Client: The target is a glutaredoxin from Bacillota: MEKLILFTSNKCPECPPIIEKLENEGIEFRNVDISNSISELKEFLKFRDTESYFDKIKEGGYVGVPTLMDEKGNFYNPVNMDDFQQFK

The starting nanobody, numbered sequentially along its chain, is: QVQLQESGGGLVQPGGSLRLSCAASGRTDNILAMSWFRQAPGKEREFVATAFVGDDSTFYADSVQGRFTVSRDNAKNTVYLQMNSLKPEDTAVYYCAILSFEESGGLRYYWGQGTQVTVSS

Structure prediction before any mutation:
């Protein structure tokens, strides 16, 4: 991964506020909208189904959006973060 | 809601084959992907294979690539896992899972109850 990725869905009510906040803080990121195309869904599910970050999310019956992934492959729940300055 | 029922598990010799089935019922018109996971004793569930509904493409974990085949029937409410060249390492409870849209505009992920596969001489 060469830059910050935000996994979202246009069916996800928590996603628009996170997109707006990242933009307002001047954070560069790529938005992967899993509801927009099958290619974006495949990109998400390849991580979502293999990475341990998502294990409890899947057990709870949740899809796992929104989620941030940094260029090192670390995963974050952006809903729980006060700001995104660490990604500048 | 969607309900999932797996079947087809059992005991098989190394090198043998099994075919697992997972039937989805309930609100099945919003399914995006149907997947297989497995869980060996004392381990986390691990990904095995996915069939994508939109274009009928598939994706496999490296450990099963070339040996397992995931497919769906014409009704697209049932997913199959054909398991060939089985190894003792394939021993696990196999779970079906689906990703679907809810009427409320959200995405949901549903699990089946699991079917035991045991590969032993």

Consultant: Every structure and binding effect discussed here is computed, not measured.

Client: The first trial is G54W/D55S, in the binder's CDR2. What happens?

Consultant: Predicted binding is much weaker. Gly54 only grazes target Ile38, while Asp55 rests against it and forms a salt bridge with target Lys42. The variant adds bulk and removes that charge, but has no reliable pose to show which matters.

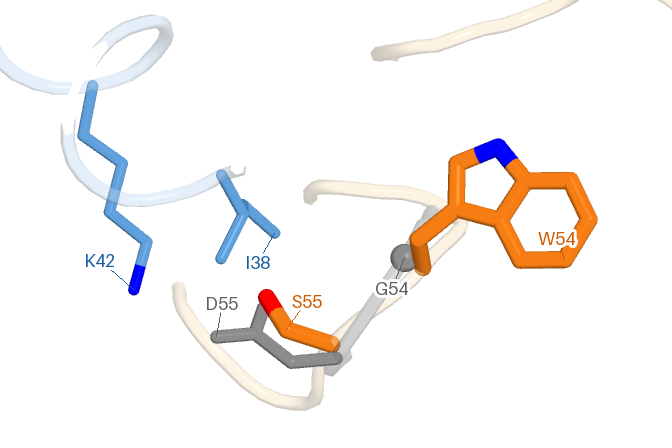
G54W/D55S overlaid on the earlier pose near Ile38 and Lys42, with old side chains gray, new ones orange and target residues blue. Throughout, dashed lines are the polar contacts of just the one model drawn; the discussion ignores those that don't recur across predictions.

Client: And L99F/L107V, in CDR3?

Consultant: It ranks far lower, with no dependable placement. Leu99 contacts target Leu41, Leu45 and Val63, and Leu107 contacts target Ile34 and Val63. Enlarging one and shortening the other may spoil this hydrophobic fit.

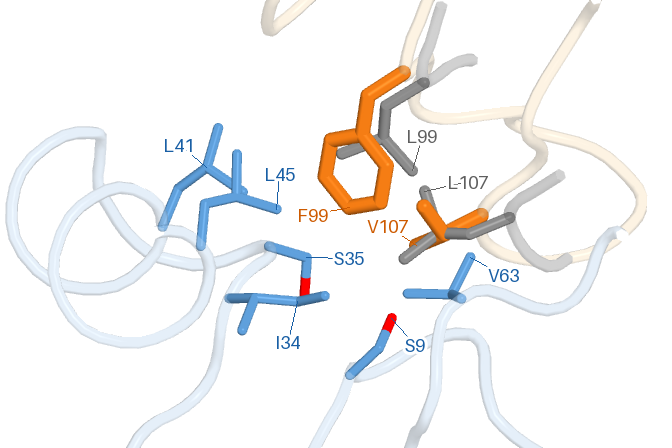
L99F/L107V with target Ile34, Leu41, Leu45 and Val63.

Client: What about N30D/Y109E?

Consultant: A large predicted loss, and the binding position becomes uncertain. Asn30 in CDR1 has no steady contact. Tyr109 in CDR3 lies against target Arg48, Lys58 and Gly61, with a backbone hydrogen bond to Gly61. That makes it the likelier cause, though both residues change.

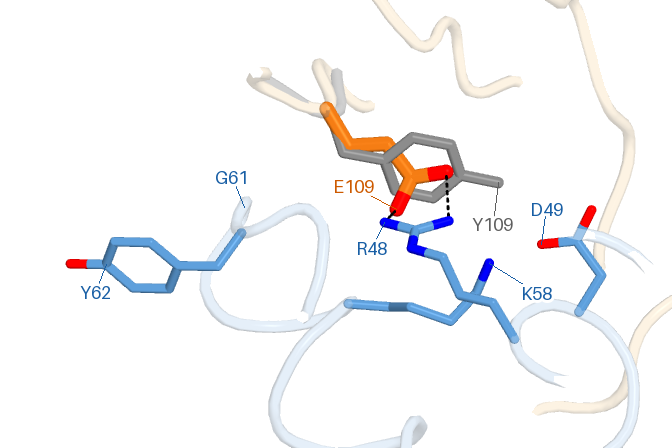
Y109E with target Arg48, Lys58 and Gly61.

Client: How does A33V/L99I fare?

Consultant: It is expected to enhance affinity and becomes the working design. Ala33 in CDR1 barely reaches target Leu45, whereas valine meets both Leu41 and Leu45. Ile99 keeps only Leu45 of the leucine's partners. Binder Phe52 also gains target Ile38, and Tyr109 a hydrogen bond to target Arg48. The pair may fill the hydrophobic surface better, but the credit cannot be divided.

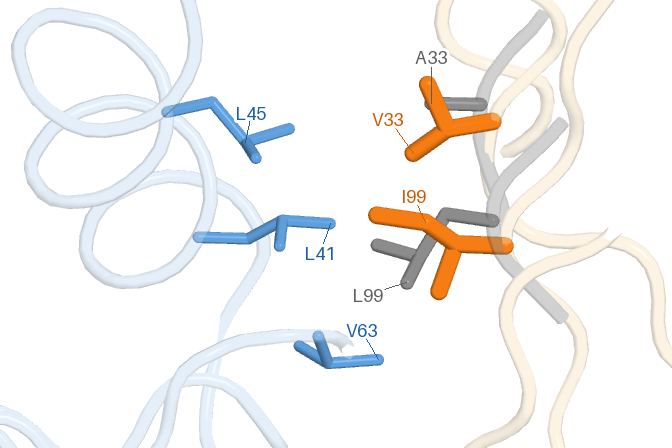
A33V/L99I with target Leu41, Leu45 and Val63.

Client: From there, what does F101Y/Y109Q do?

Consultant: It ranks higher, so both replacements carry forward. In CDR3, Tyr101 sits against target Lys11, as the phenylalanine does. Gln109 gives up the tyrosine's packing on target Arg48, Lys58 and Tyr62 but keeps the hydrogen bonds to Arg48 and Gly61. The ring appears dispensable there, although the contacts do not explain the gain.

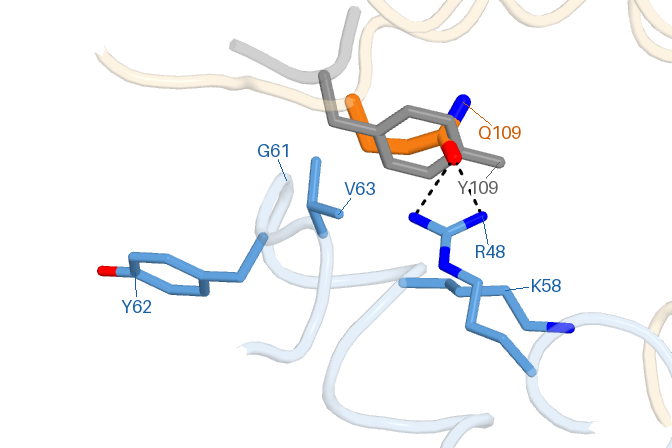
Y109Q with target Arg48, Lys58, Gly61 and Tyr62.

Client: What about G54W alone?

Consultant: It is predicted to destabilize the complex greatly, leaving no trustworthy pose. Tryptophan may not fit beside target Ile38, or the loop may need glycine's backbone freedom. This replacement could account for the first trial's loss by itself.

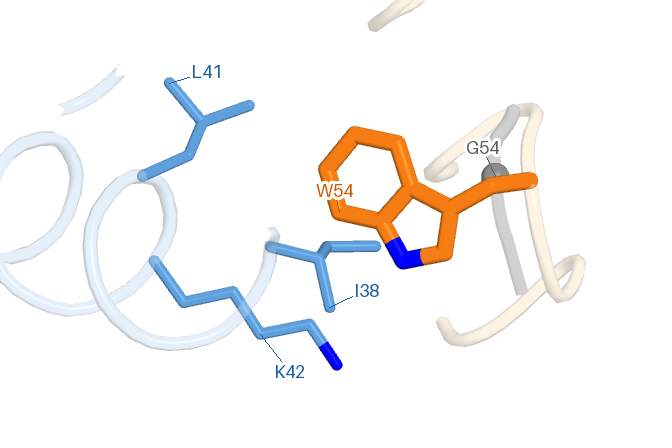
G54W overlaid on the earlier pose near target Ile38, Leu41 and Lys42.

Client: And S57W/Q109W?

Consultant: Predicted binding is far weaker, with no clear docking arrangement. Ser57 in CDR2 hydrogen-bonds to target Lys42, and Gln109 to target Arg48. Two large rings could disrupt these polar contacts, and either might be responsible.

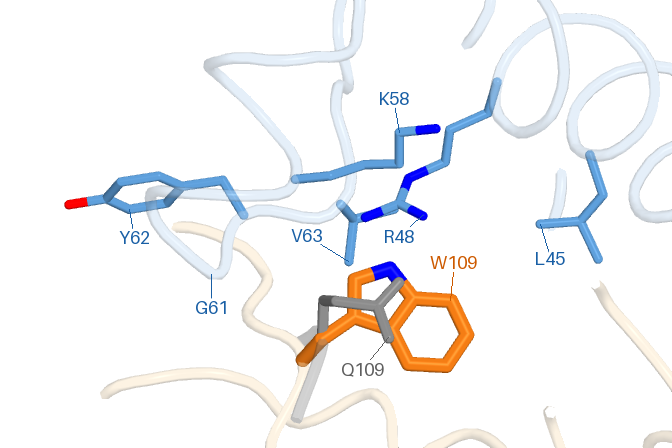
Q109W with target Arg48, Lys58, Gly61 and Tyr62.

Client: How about Y101F/Q109E?

Consultant: This ranks far below the working design and cannot be placed reliably. Phenylalanine at 101 already contacts target Lys11 in the starting design, so suspicion falls on the new charge at 109, beside target Arg48 and Gly61.

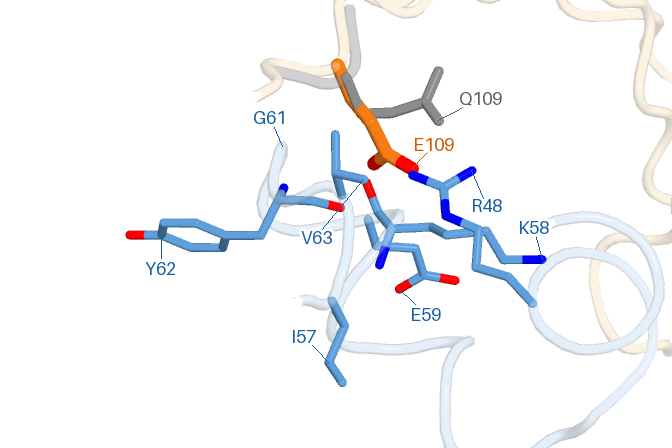
Q109E overlaid on the earlier pose near target Arg48, Lys58, Glu59 and Gly61.

Client: What comes of I99M/Q109E?

Consultant: A large predicted loss, without a settled pose. Methionine puts a longer, flexible chain where Ile99 meets target Leu45, but the accompanying glutamate prevents judging it separately.

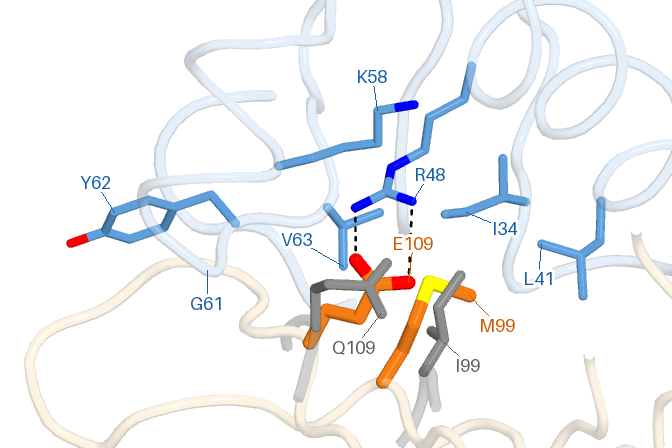
I99M/Q109E with target Leu41, Arg48, Gly61 and Val63.

Client: And V33F/D55V?

Consultant: The pair is expected to reduce affinity sharply, and its pose is uncertain. Phenylalanine may be too large where Val33 meets target Leu45, while Val55 cannot form the salt bridge to target Lys42. Neither effect is isolated.

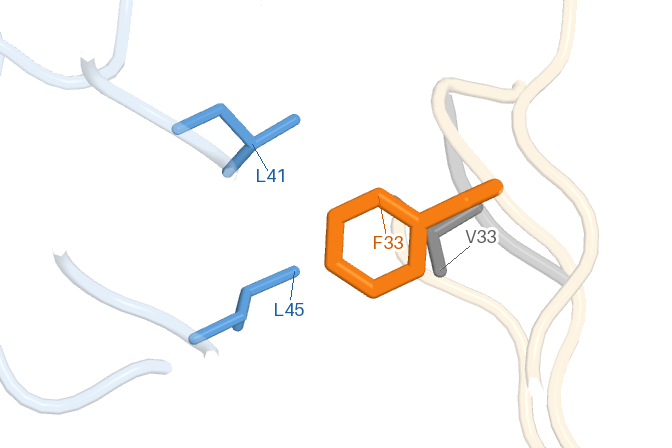
V33F overlaid on the earlier pose near target Leu41 and Leu45.

Client: What does Q109E do on its own?

Consultant: It ranks far lower, with no credible pose, which could explain the earlier pairs containing glutamate here. An acid might seem suited to target Arg48 and Lys58, but target Asp49 and Glu59 neighbor them. Tyrosine and glutamine are both neutral, so repulsion or the cost of burying a charge is a plausible reason.

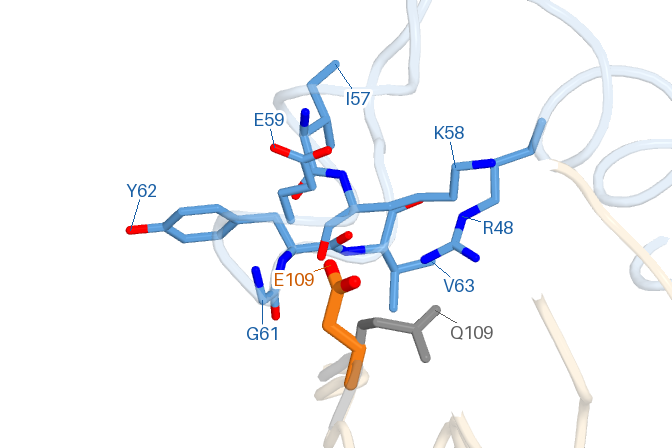
Q109E overlaid on the earlier pose near target Arg48, Lys58, Glu59 and Gly61.

Client: What about F52V, in CDR2?

Consultant: Predicted binding is much weaker, and no reliable pose emerges. Phe52 spans target Ile38, Leu41, Lys42 and Leu45 along a helix. Valine is hydrophobic too, but probably too short to cover that surface.

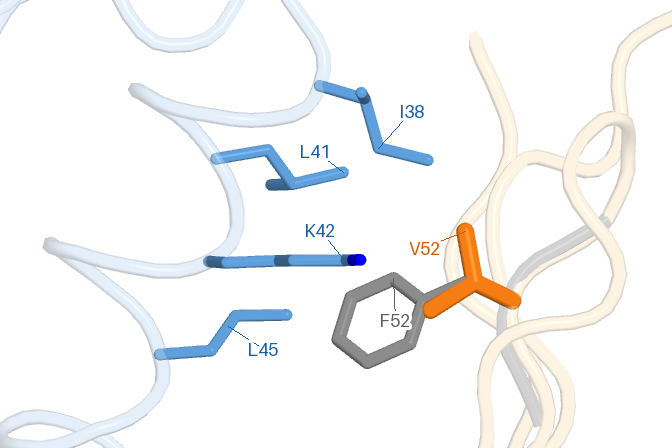
F52V overlaid on the earlier pose near target Ile38, Leu41, Lys42 and Leu45.

Client: And D55S alone?

Consultant: A predicted gain, making this the working design. Ser55 stays against target Ile38 and loses the salt bridge to Lys42. Binder Gly106 gains a backbone hydrogen bond with target Lys11, and Val33 regains target Leu41, while Ile99 loses target Leu45 and Leu107 loses target Ile34. Exposed salt bridges often contribute little, and a small neutral residue may let the loops settle better.

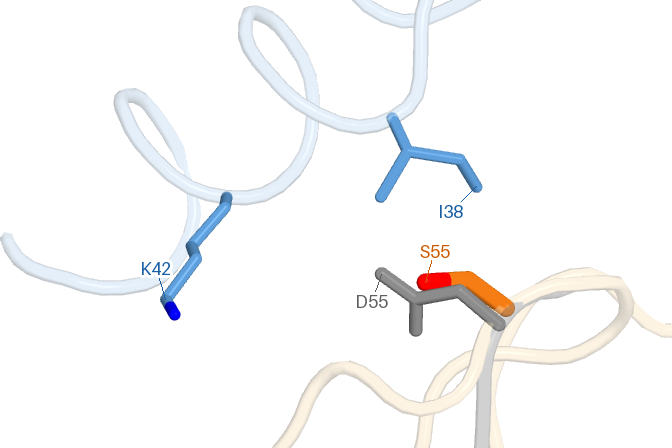
D55S with target Ile38 and Lys42.

Client: How does L107F compare with that?

Consultant: It is predicted to destabilize the complex severely, leaving the placement unresolved. Leu107 now lies against target Lys11 and Val63, where a rigid, wider ring may not fit.

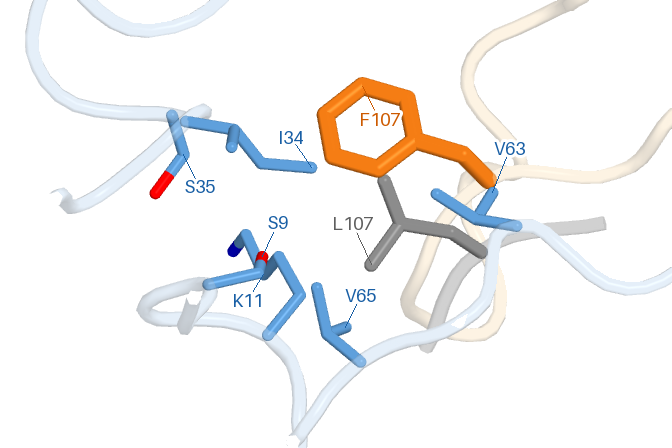
L107F with target Lys11, Ile34, Val63 and Val65.

Client: And F59S/L107Y?

Consultant: This ranks far lower and lacks a dependable pose. Serine removes the CDR2 ring that rests on target Lys42 and Lys46. Tyrosine puts another aromatic at 107, beside target Lys11 and Val63, so either replacement could be the cause.

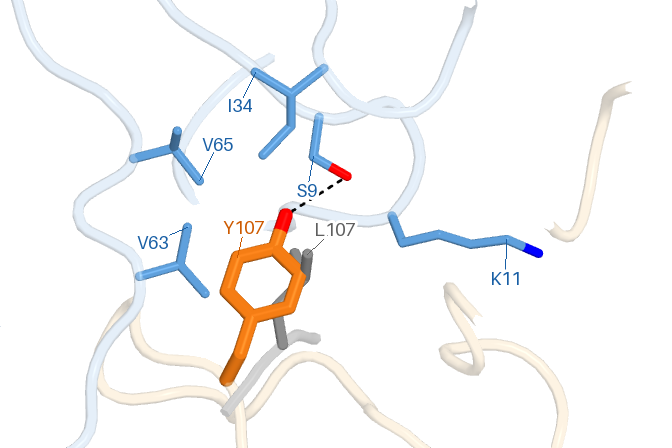
L107Y with target Lys11, Ile34, Val63 and Val65.

Client: What happens with F52Y/F59E?

Consultant: A large predicted loss, though this variant does hold a pose. Tyr52 keeps the phenylalanine's contacts, and Glu59 trades packing on target Lys42 and Lys46 for a salt bridge to Lys42. Binder Arg108 gains a hydrogen bond to target Gly61's backbone, while Val33 loses target Leu41. Covering the lysines' hydrocarbon stems may matter more than pairing charges, or the added hydroxyl at 52 may be costly.

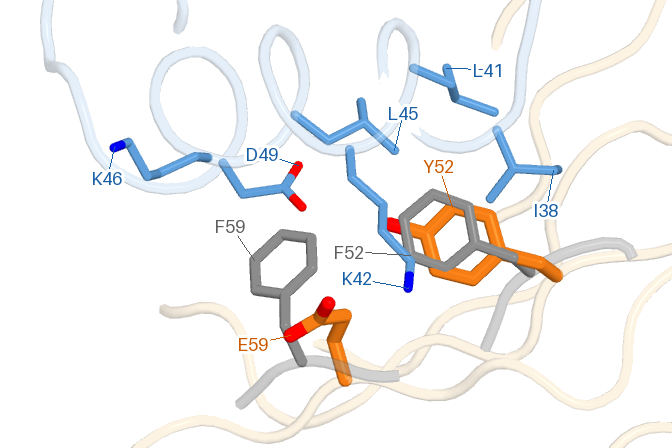
F52Y/F59E with target Ile38, Leu41, Lys42, Leu45 and Lys46.

Client: And F59Q/Q109T?

Consultant: Affinity is expected to fall steeply, and the pose is uncertain. Gln59 removes the ring from target Lys42 and Lys46, and Thr109 may be too short to reach target Arg48. Their effects cannot be separated.

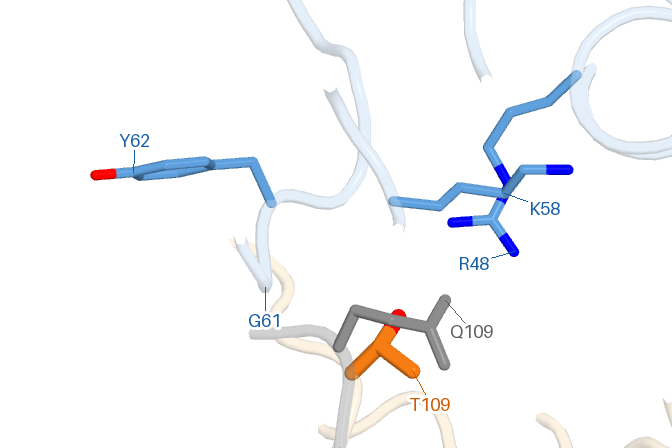
Q109T overlaid on the earlier pose near target Arg48, Lys58, Gly61 and Tyr62.

Client: Which design is best overall?

Consultant: The one carrying A33V/D55S/L99I/F101Y/Y109Q, which ranks far above the start and has a confidently predicted interface. Its sequence is: QVQLQESGGGLVQPGGSLRLSCAASGRTDNILVMSWFRQAPGKEREFVATAFVGSDSTFYADSVQGRFTVSRDNAKNTVYLQMNSLKPEDTAVYYCAIISYEESGGLRQYWGQGTQVTVSS

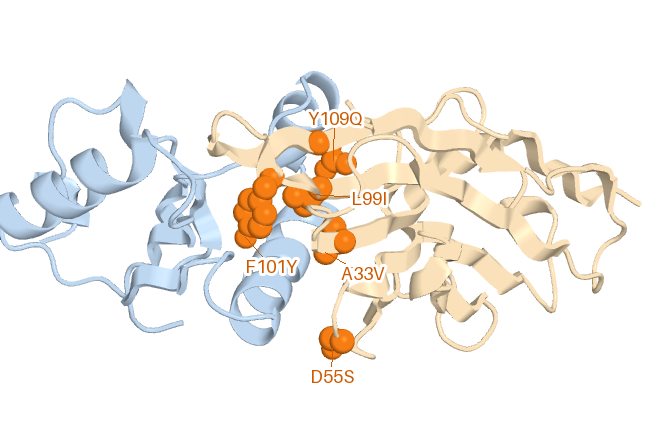
The final complex, with the target pale blue, the binder pale orange and side chains that differ from the start as orange spheres.

Client: So what does this target want from a binder?

Consultant: The predictions favor hydrophobic cover over the target helix bearing Ile38, Leu41 and Leu45, supplied by binder Leu32, Val33 and especially the ring of Phe52. Phe59 extends it over target Lys42 and Lys46, though it is never replaced alone. Nearby, they favor glycine at 54 and small, neutral serine at 55.

In CDR3, they favor medium aliphatic side chains: Ile99 against target Arg48 and Val63, and Leu107 against target Lys11 and Val63. Tyr101 lies on target Lys11 and, in the final model, hydrogen-bonds to target Ser35. Position 109 suits a neutral residue long enough to hydrogen-bond with target Arg48. Binder Gly106, Gln109 and Trp111 bond to the target backbone at Lys11, Gly61 and Lys58, respectively, and framework Phe37 and Phe47 rest on target Asp49.

The clearest things to avoid are tryptophan at 54, phenylalanine at 107, shrinking Phe52 and glutamate at 109. Although the target presents several basic residues, the predictions favor close packing and neutral hydrogen bonds over added acids.